Designing a minibinder against a bacterial 8-oxo-dGTP diphosphatase

The target is a bacterial 8-oxo-dGTP diphosphatase, an enzyme that hydrolyzes an oxidized nucleotide before it can be built into DNA. The site spans a largely nonpolar patch of strands, an acidic loop and the start of a helix.

Target sequence: MKTILVTAGVIIEKKKILVAQRMEGAPRGLLWEFPGGKVKEGEDPREALRRELKEELDVDVEVGKILEVIFHPYPEYPILLLTYHCRIIKGIPKPIDCHDLRWVSLEELNELAMPPADEPIRKLLGSFF

Starting binder, 63 residues: MSKEEKVKKEYEKLSPDGQKIFDAVLEIAKKYPDKNIDLELMVKLARMDPDAMLLAVKKILNQ

Predicted starting complex, target first:
């Protein structure tokens, strides 16, 4: 089974982290994740992340450094999750293509139910605050 | 197309510097066969975001 490239953005403002809740009917539905999406064939991962965050949240972002890379063998397909630091340069995030959207403190983040692939990102952020 | 042929095709698209970086990853994959480094994915990532490729390899080696 082919590994799927996925991107995610870590957006931090005023010591709060932006997280998005997955749609109820999706795999791992209603779990909280770092917002992002699949990389299209031939697409640069940073361009994919900018596109996904515009589509999902209606924000323009500056995509920064790669923070973390996670391989996870989900039953439906394995993913390679590329996680970037992001900064919103225009717009206010709206939950256009997710169930809900929250700005959470690190303590609140640690209490959220998140997909297994996102757990290493949560751990990394603990060392940054 | 075989996995080796797919890797070779993508390798040829890399710059000479990108090929040198990927050659180092190939040597790591040979040294640590039990880590099962996905060379088809790594060579594609080498062209798109070589920093992400290097981080991916580092994470795999530290597992």

All structures and outcomes here are computed, so a change in binding is a prediction and not a measurement.

At the start, the binder's third helix rests Leu41 on the target's Thr3, Leu5 and Leu80, and Met48 on the target's Gly42 and Pro45. Binder Asp49, in the following loop, meets target Arg46 and Tyr84. The fourth helix lays Ala52, Leu55 and Lys59 along the target's Ile66, Glu68 and Val69. Each variant is compared with the parent sequence, meaning the best design up to that point.

1. D49N is predicted to impair binding. In the parent, the binder's Asp49 packs against target Arg46, forms a salt bridge with it and hydrogen bonds to target Tyr84. Asparagine is nearly the same shape but neutral, so the lost charge is the likely cause, although the variant has no reliable pose to inspect.

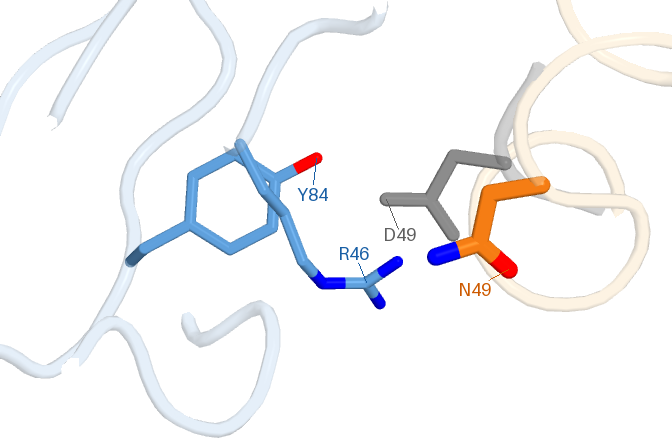
D49N overlaid on the parent's pose near target Arg46 and Tyr84, with the old side chain gray, the new one orange and target residues blue. Here and below, any dashes link polar atoms that lie close in one sampled model; the discussion ignores those that don't recur across predictions.

2. A52Y ranks worse. The methyl group of Ala52, on the binder's fourth helix, sits against target Ile66. With tyrosine the complex is no longer modelled with confidence, which suggests too little room for a ring.

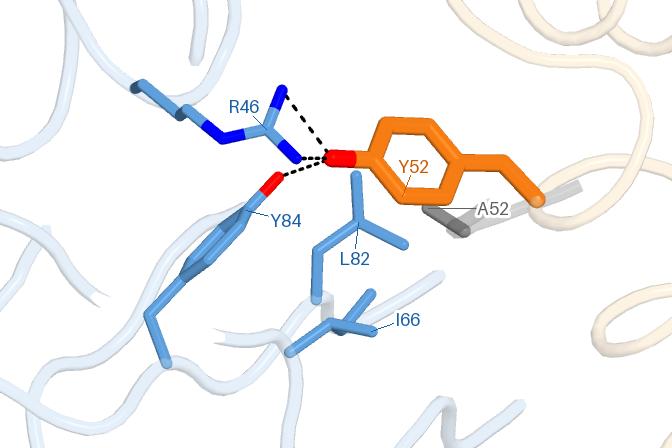
A52Y with target Arg46, Ile66, Leu82 and Tyr84.

3. M48I is disfavored by the calculation. The binder's Met48 lies over target Gly42 and Pro45, and the isoleucine version finds no convincing placement. Both side chains are hydrophobic, but a shorter one that branches near the backbone may cover this loop poorly.

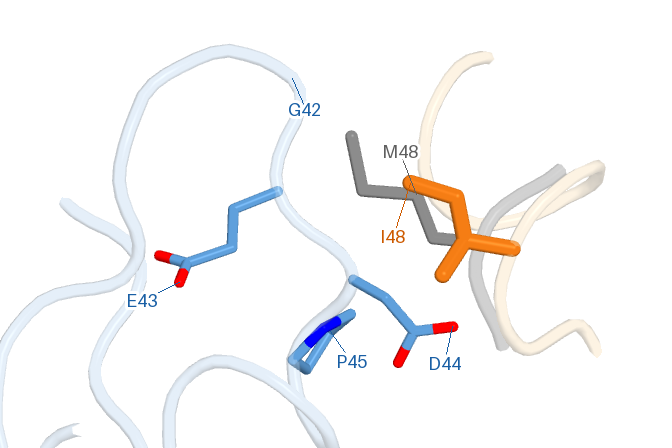
M48I beside target Gly42, Glu43, Asp44 and Pro45.

4. D49Y gives a predicted loss. Tyrosine cannot reproduce the salt bridge from binder Asp49 to target Arg46, and it adds bulk next to target Tyr84. Either could matter, and the docking is too uncertain to separate them.

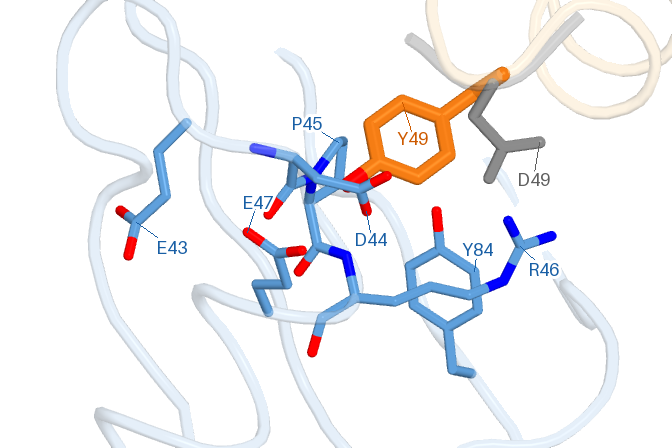
D49Y overlaid on the parent's pose, with target residues Glu43 through Glu47 and Tyr84.

5. L41W ranks below the parent. The binder's Leu41 nestles against target Thr3, Leu5 and Leu80, whereas the tryptophan variant has no dependable pose. A rigid double ring is probably more than this spot can take.

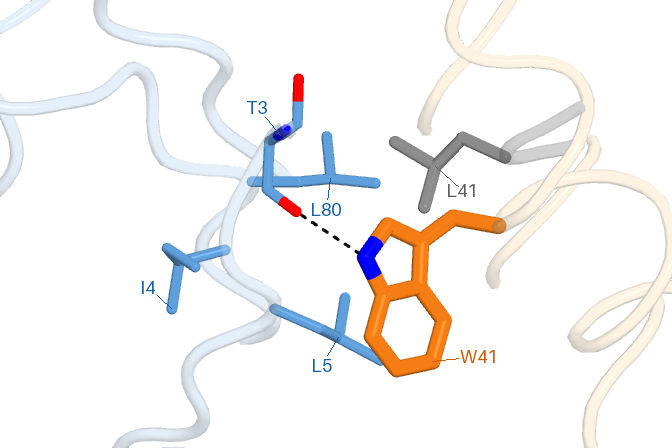
L41W with target Thr3, Ile4, Leu5 and Leu80.

6. D51F is a predicted loss. Asp51, early in the binder's fourth helix, only grazes target Ile66, so its contacts explain little, and the variant cannot be placed reliably. One possibility is that an acidic residue suits the first turn of a helix better than a large nonpolar one.

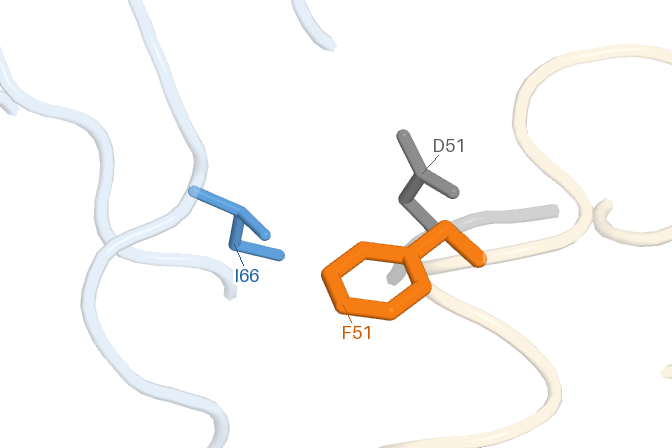
D51F next to target Ile66.

7. L26I with D51E is predicted to improve binding. Position 26, in the binder's second helix, has no lasting target contact with either residue. Glu51 keeps the negative charge and adds a methylene, and it now packs on the target Ile66 that aspartate only brushed. That is a plausible source of the gain, but neither edit is tested alone. Both are carried into the new parent sequence.

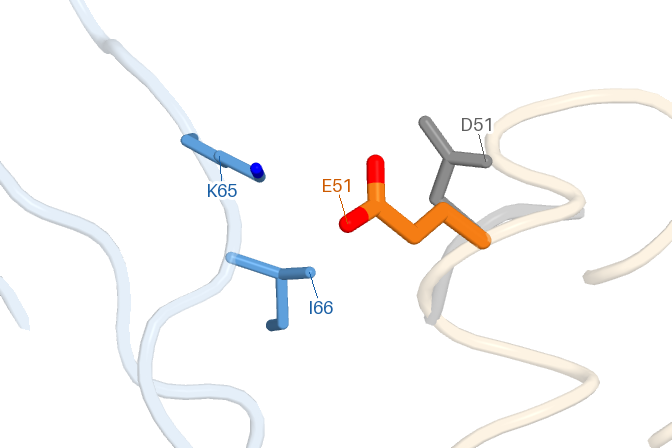
D51E with target Lys65 and Ile66.

8. M42K with L45Y ranks far worse. Both positions are on the binder's third helix, where Met42 lightly touches target Leu80 and Leu45 packs on target Leu82. The pair brings a charge and a bulky ring to a nonpolar patch, and no trustworthy pose remains. Either edit could be responsible.

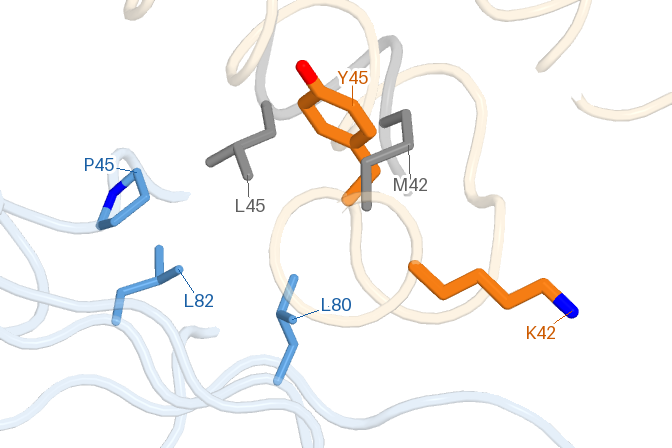
L45Y and M42K overlaid on the parent's pose, with target Pro45, Leu80 and Leu82.

9. The calculation disfavors M48E. In this parent, binder Met48 covers the target from Gly42 through Pro45, and its backbone hydrogen bonds to target Arg46. The variant's placement is uncertain, but glutamate would put a negative charge beside the target's Glu43 and Asp44, a likely poor trade for nonpolar packing.

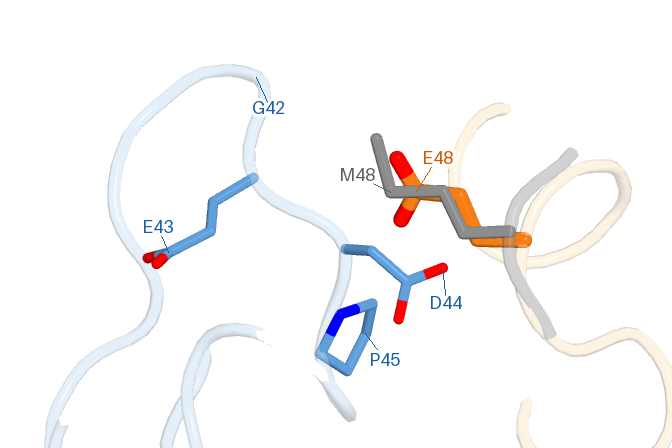
M48E beside target Gly42, Glu43, Asp44 and Pro45.

10. E40S with M48L is predicted to impair binding. Binder Glu40, on the third helix, makes no consistent target contact, while Met48 spans the target's acidic loop. Leucine may share isoleucine's lack of reach, though with two edits and no clear pose that is only a guess.

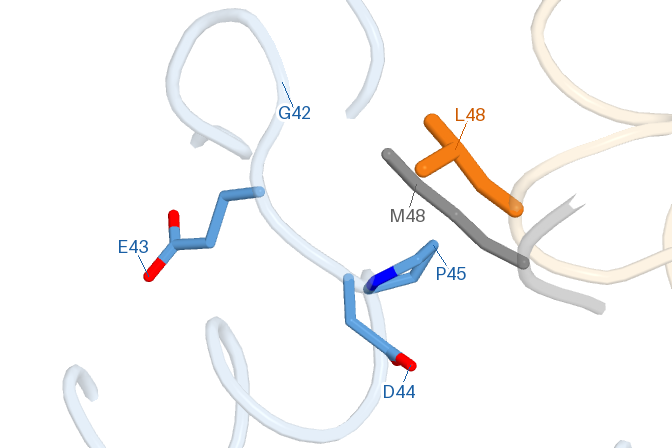
M48L beside target Gly42, Glu43, Asp44 and Pro45.

11. D49N, now on the updated parent, produces a large predicted loss. Binder Asp49 still engages target Arg46 and Tyr84 in the parent, and the neutral amide again leaves the model unsure where the binder sits. The repeat strengthens the inference that the charge matters.

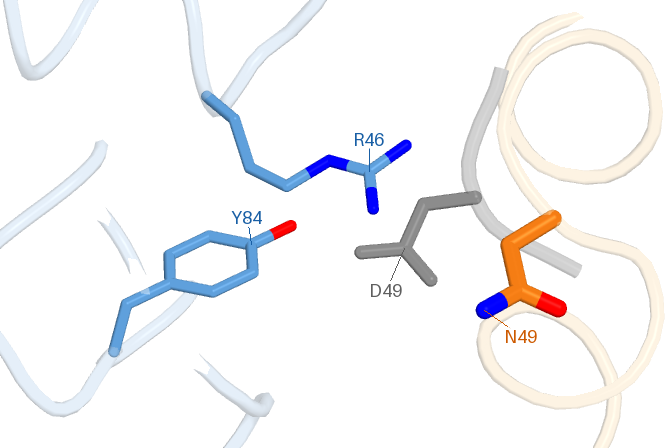
D49N overlaid on the parent's pose, with target Arg46 and Tyr84.

12. L55P is strongly disfavored by the calculation. Leu55, midway along the binder's fourth helix, packs on target Glu68 and Val69. Proline lacks both leucine's reach and the backbone NH a helix needs, so it probably distorts the helix as well as removing contacts. No credible pose emerges.

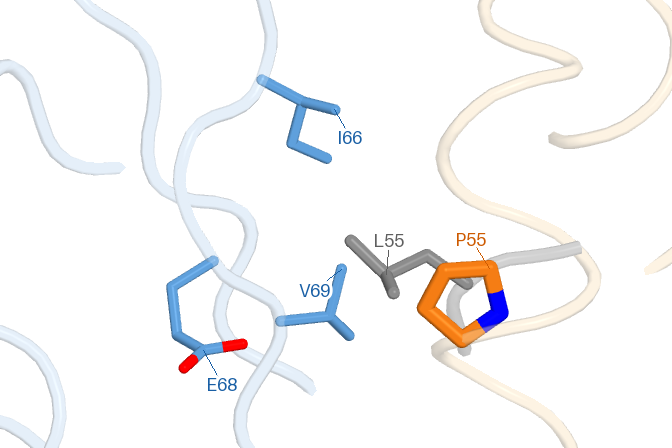
L55P with target Ile66, Glu68 and Val69.

13. K59R ranks about the same. Binder Lys59 forms a salt bridge with target Glu68 and packs on Val69. Arginine keeps the bridge and packs on Glu68 instead, while binder Ala56 shifts from target Leu80 to Val69. Either positive residue seems to serve, and the parent keeps its lysine.

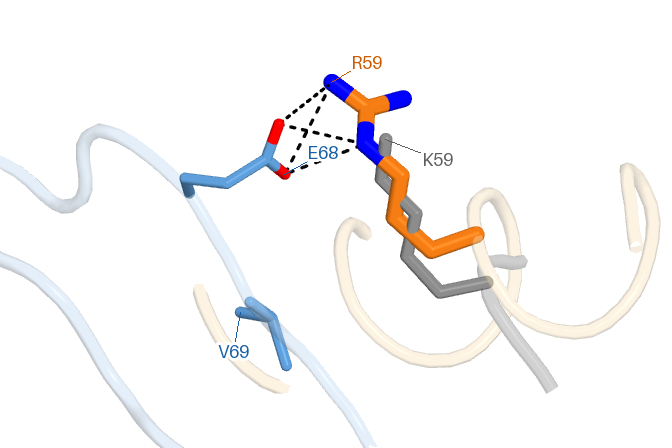
K59R with target Glu68 and Val69.

14. M48F is favored by the calculation. Binder Phe48 touches the same target residues as methionine, Gly42 through Pro45, and retains the backbone hydrogen bond to Arg46, so the contacts alone do not explain the gain. A flat ring may lie against the loop backbone and proline more closely than a flexible chain, and better than the branched or charged alternatives. Phe48 joins the parent sequence.

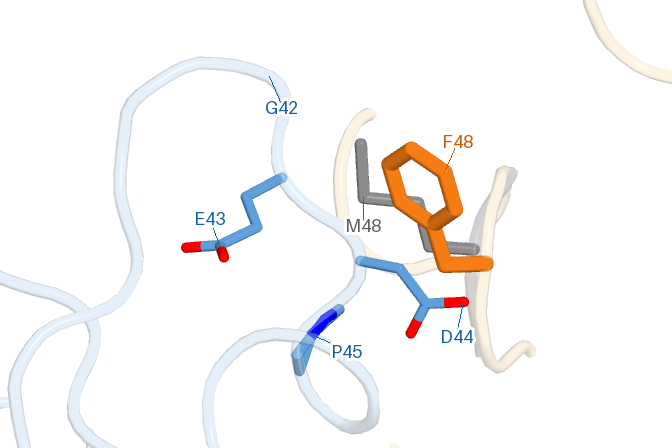
M48F beside target Gly42, Glu43, Asp44 and Pro45.

15. F48S with L55K gives a large predicted loss. Binder Ser48 keeps the backbone hydrogen bond to target Arg46 but loses all packing on the loop. Lys55 still touches target Ile66 and Val69 but gives up leucine's contact with Glu68. Elsewhere, binder Glu40 comes close to the like-charged target Glu41, and binder Ile60 picks up target Phe71. The uncovered loop is a likely contributor, but the two edits cannot be separated.

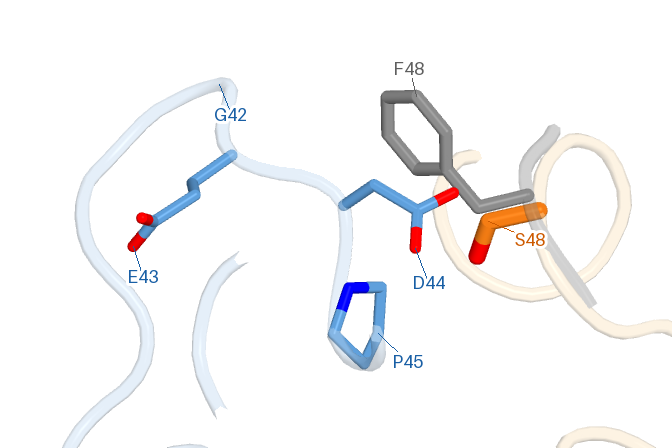
F48S beside target Gly42, Glu43, Asp44 and Pro45.

16. L41Q ranks better. Binder Gln41 keeps leucine's packing on target Leu5, drops its packing on Thr3 and Leu80, and hydrogen bonds to the backbone of Thr3. Binder Leu45, Lys59 and Ile60 gain contacts with target Pro45, Val69 and Leu80 respectively, while Leu55 loses target Glu68. A slim side chain with a polar tip appears to suit this edge of the patch, where tryptophan fared worse, though the wider adjustments may also help. Gln41 is carried forward.

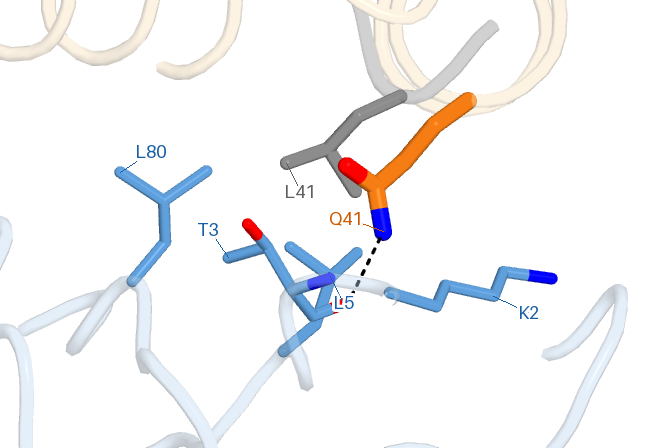
L41Q with target Lys2, Thr3, Leu5 and Leu80.

17. D49Y on this parent is predicted to impair binding severely. The binder adopts a different pose, in which Tyr49 hydrogen bonds to target Asp44 and the aspartate's links to target Arg46 and Tyr84 are gone. The shift suggests that Asp49 helps set the orientation of the whole binder.

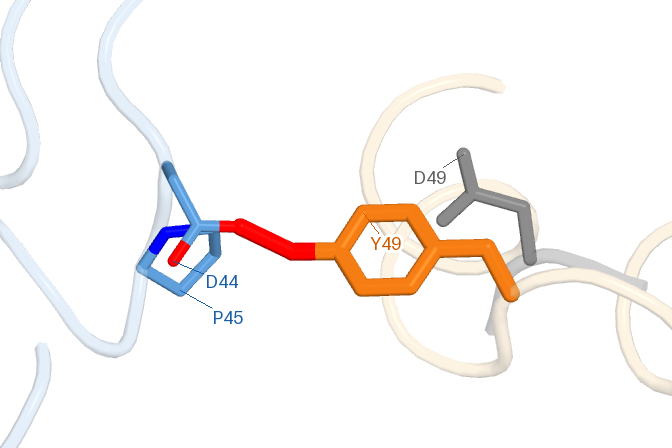
D49Y with target Asp44 and Pro45, the parent binder being overlaid on the variant's pose.

The best design overall is variant 16, which carries L26I, L41Q, M48F and D51E. It ranks far better than the start, and its interface is predicted with confidence.

Final sequence: MSKEEKVKKEYEKLSPDGQKIFDAVIEIAKKYPDKNIDLEQMVKLARFDPEAMLLAVKKILNQ

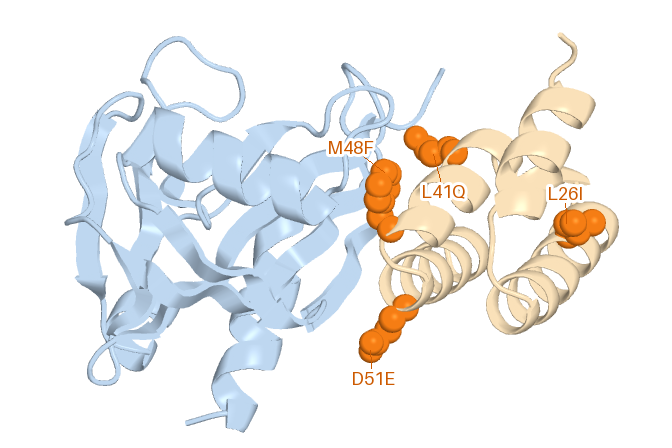
The final complex, with the target pale blue, the binder pale orange and the side chains that differ from the start as orange spheres.

For this target, the predictions most consistently favor aspartate at binder position 49, paired with target Arg46 and Tyr84. Next to it they favor phenylalanine at 48, lying over target Glu43, Asp44 and Pro45. At 41 they prefer glutamine, which both packs on target Leu5 and hydrogen bonds to the Thr3 backbone.

Along the fourth helix, the favored arrangement is a small residue at 52 against target Ile66, leucine at 55 on Ile66 and Val69, and lysine or arginine at 59 facing Glu68. Glu51 also packs on Ile66, though its support comes only jointly with L26I. The final model adds contacts that are not tested individually: binder Lys44 with target Glu41, Leu45 with Pro45, Ala56 and Ile60 with Leu80, and Gln63 with Phe71.

The calculations argue against removing the charge at 49, placing isoleucine or glutamate at 48, putting large rings at 41, 51 or 52, and introducing proline at 55. Leucine or serine at 48, lysine at 42 or 55, and tyrosine at 45 also look unpromising, but each appears only alongside a second edit.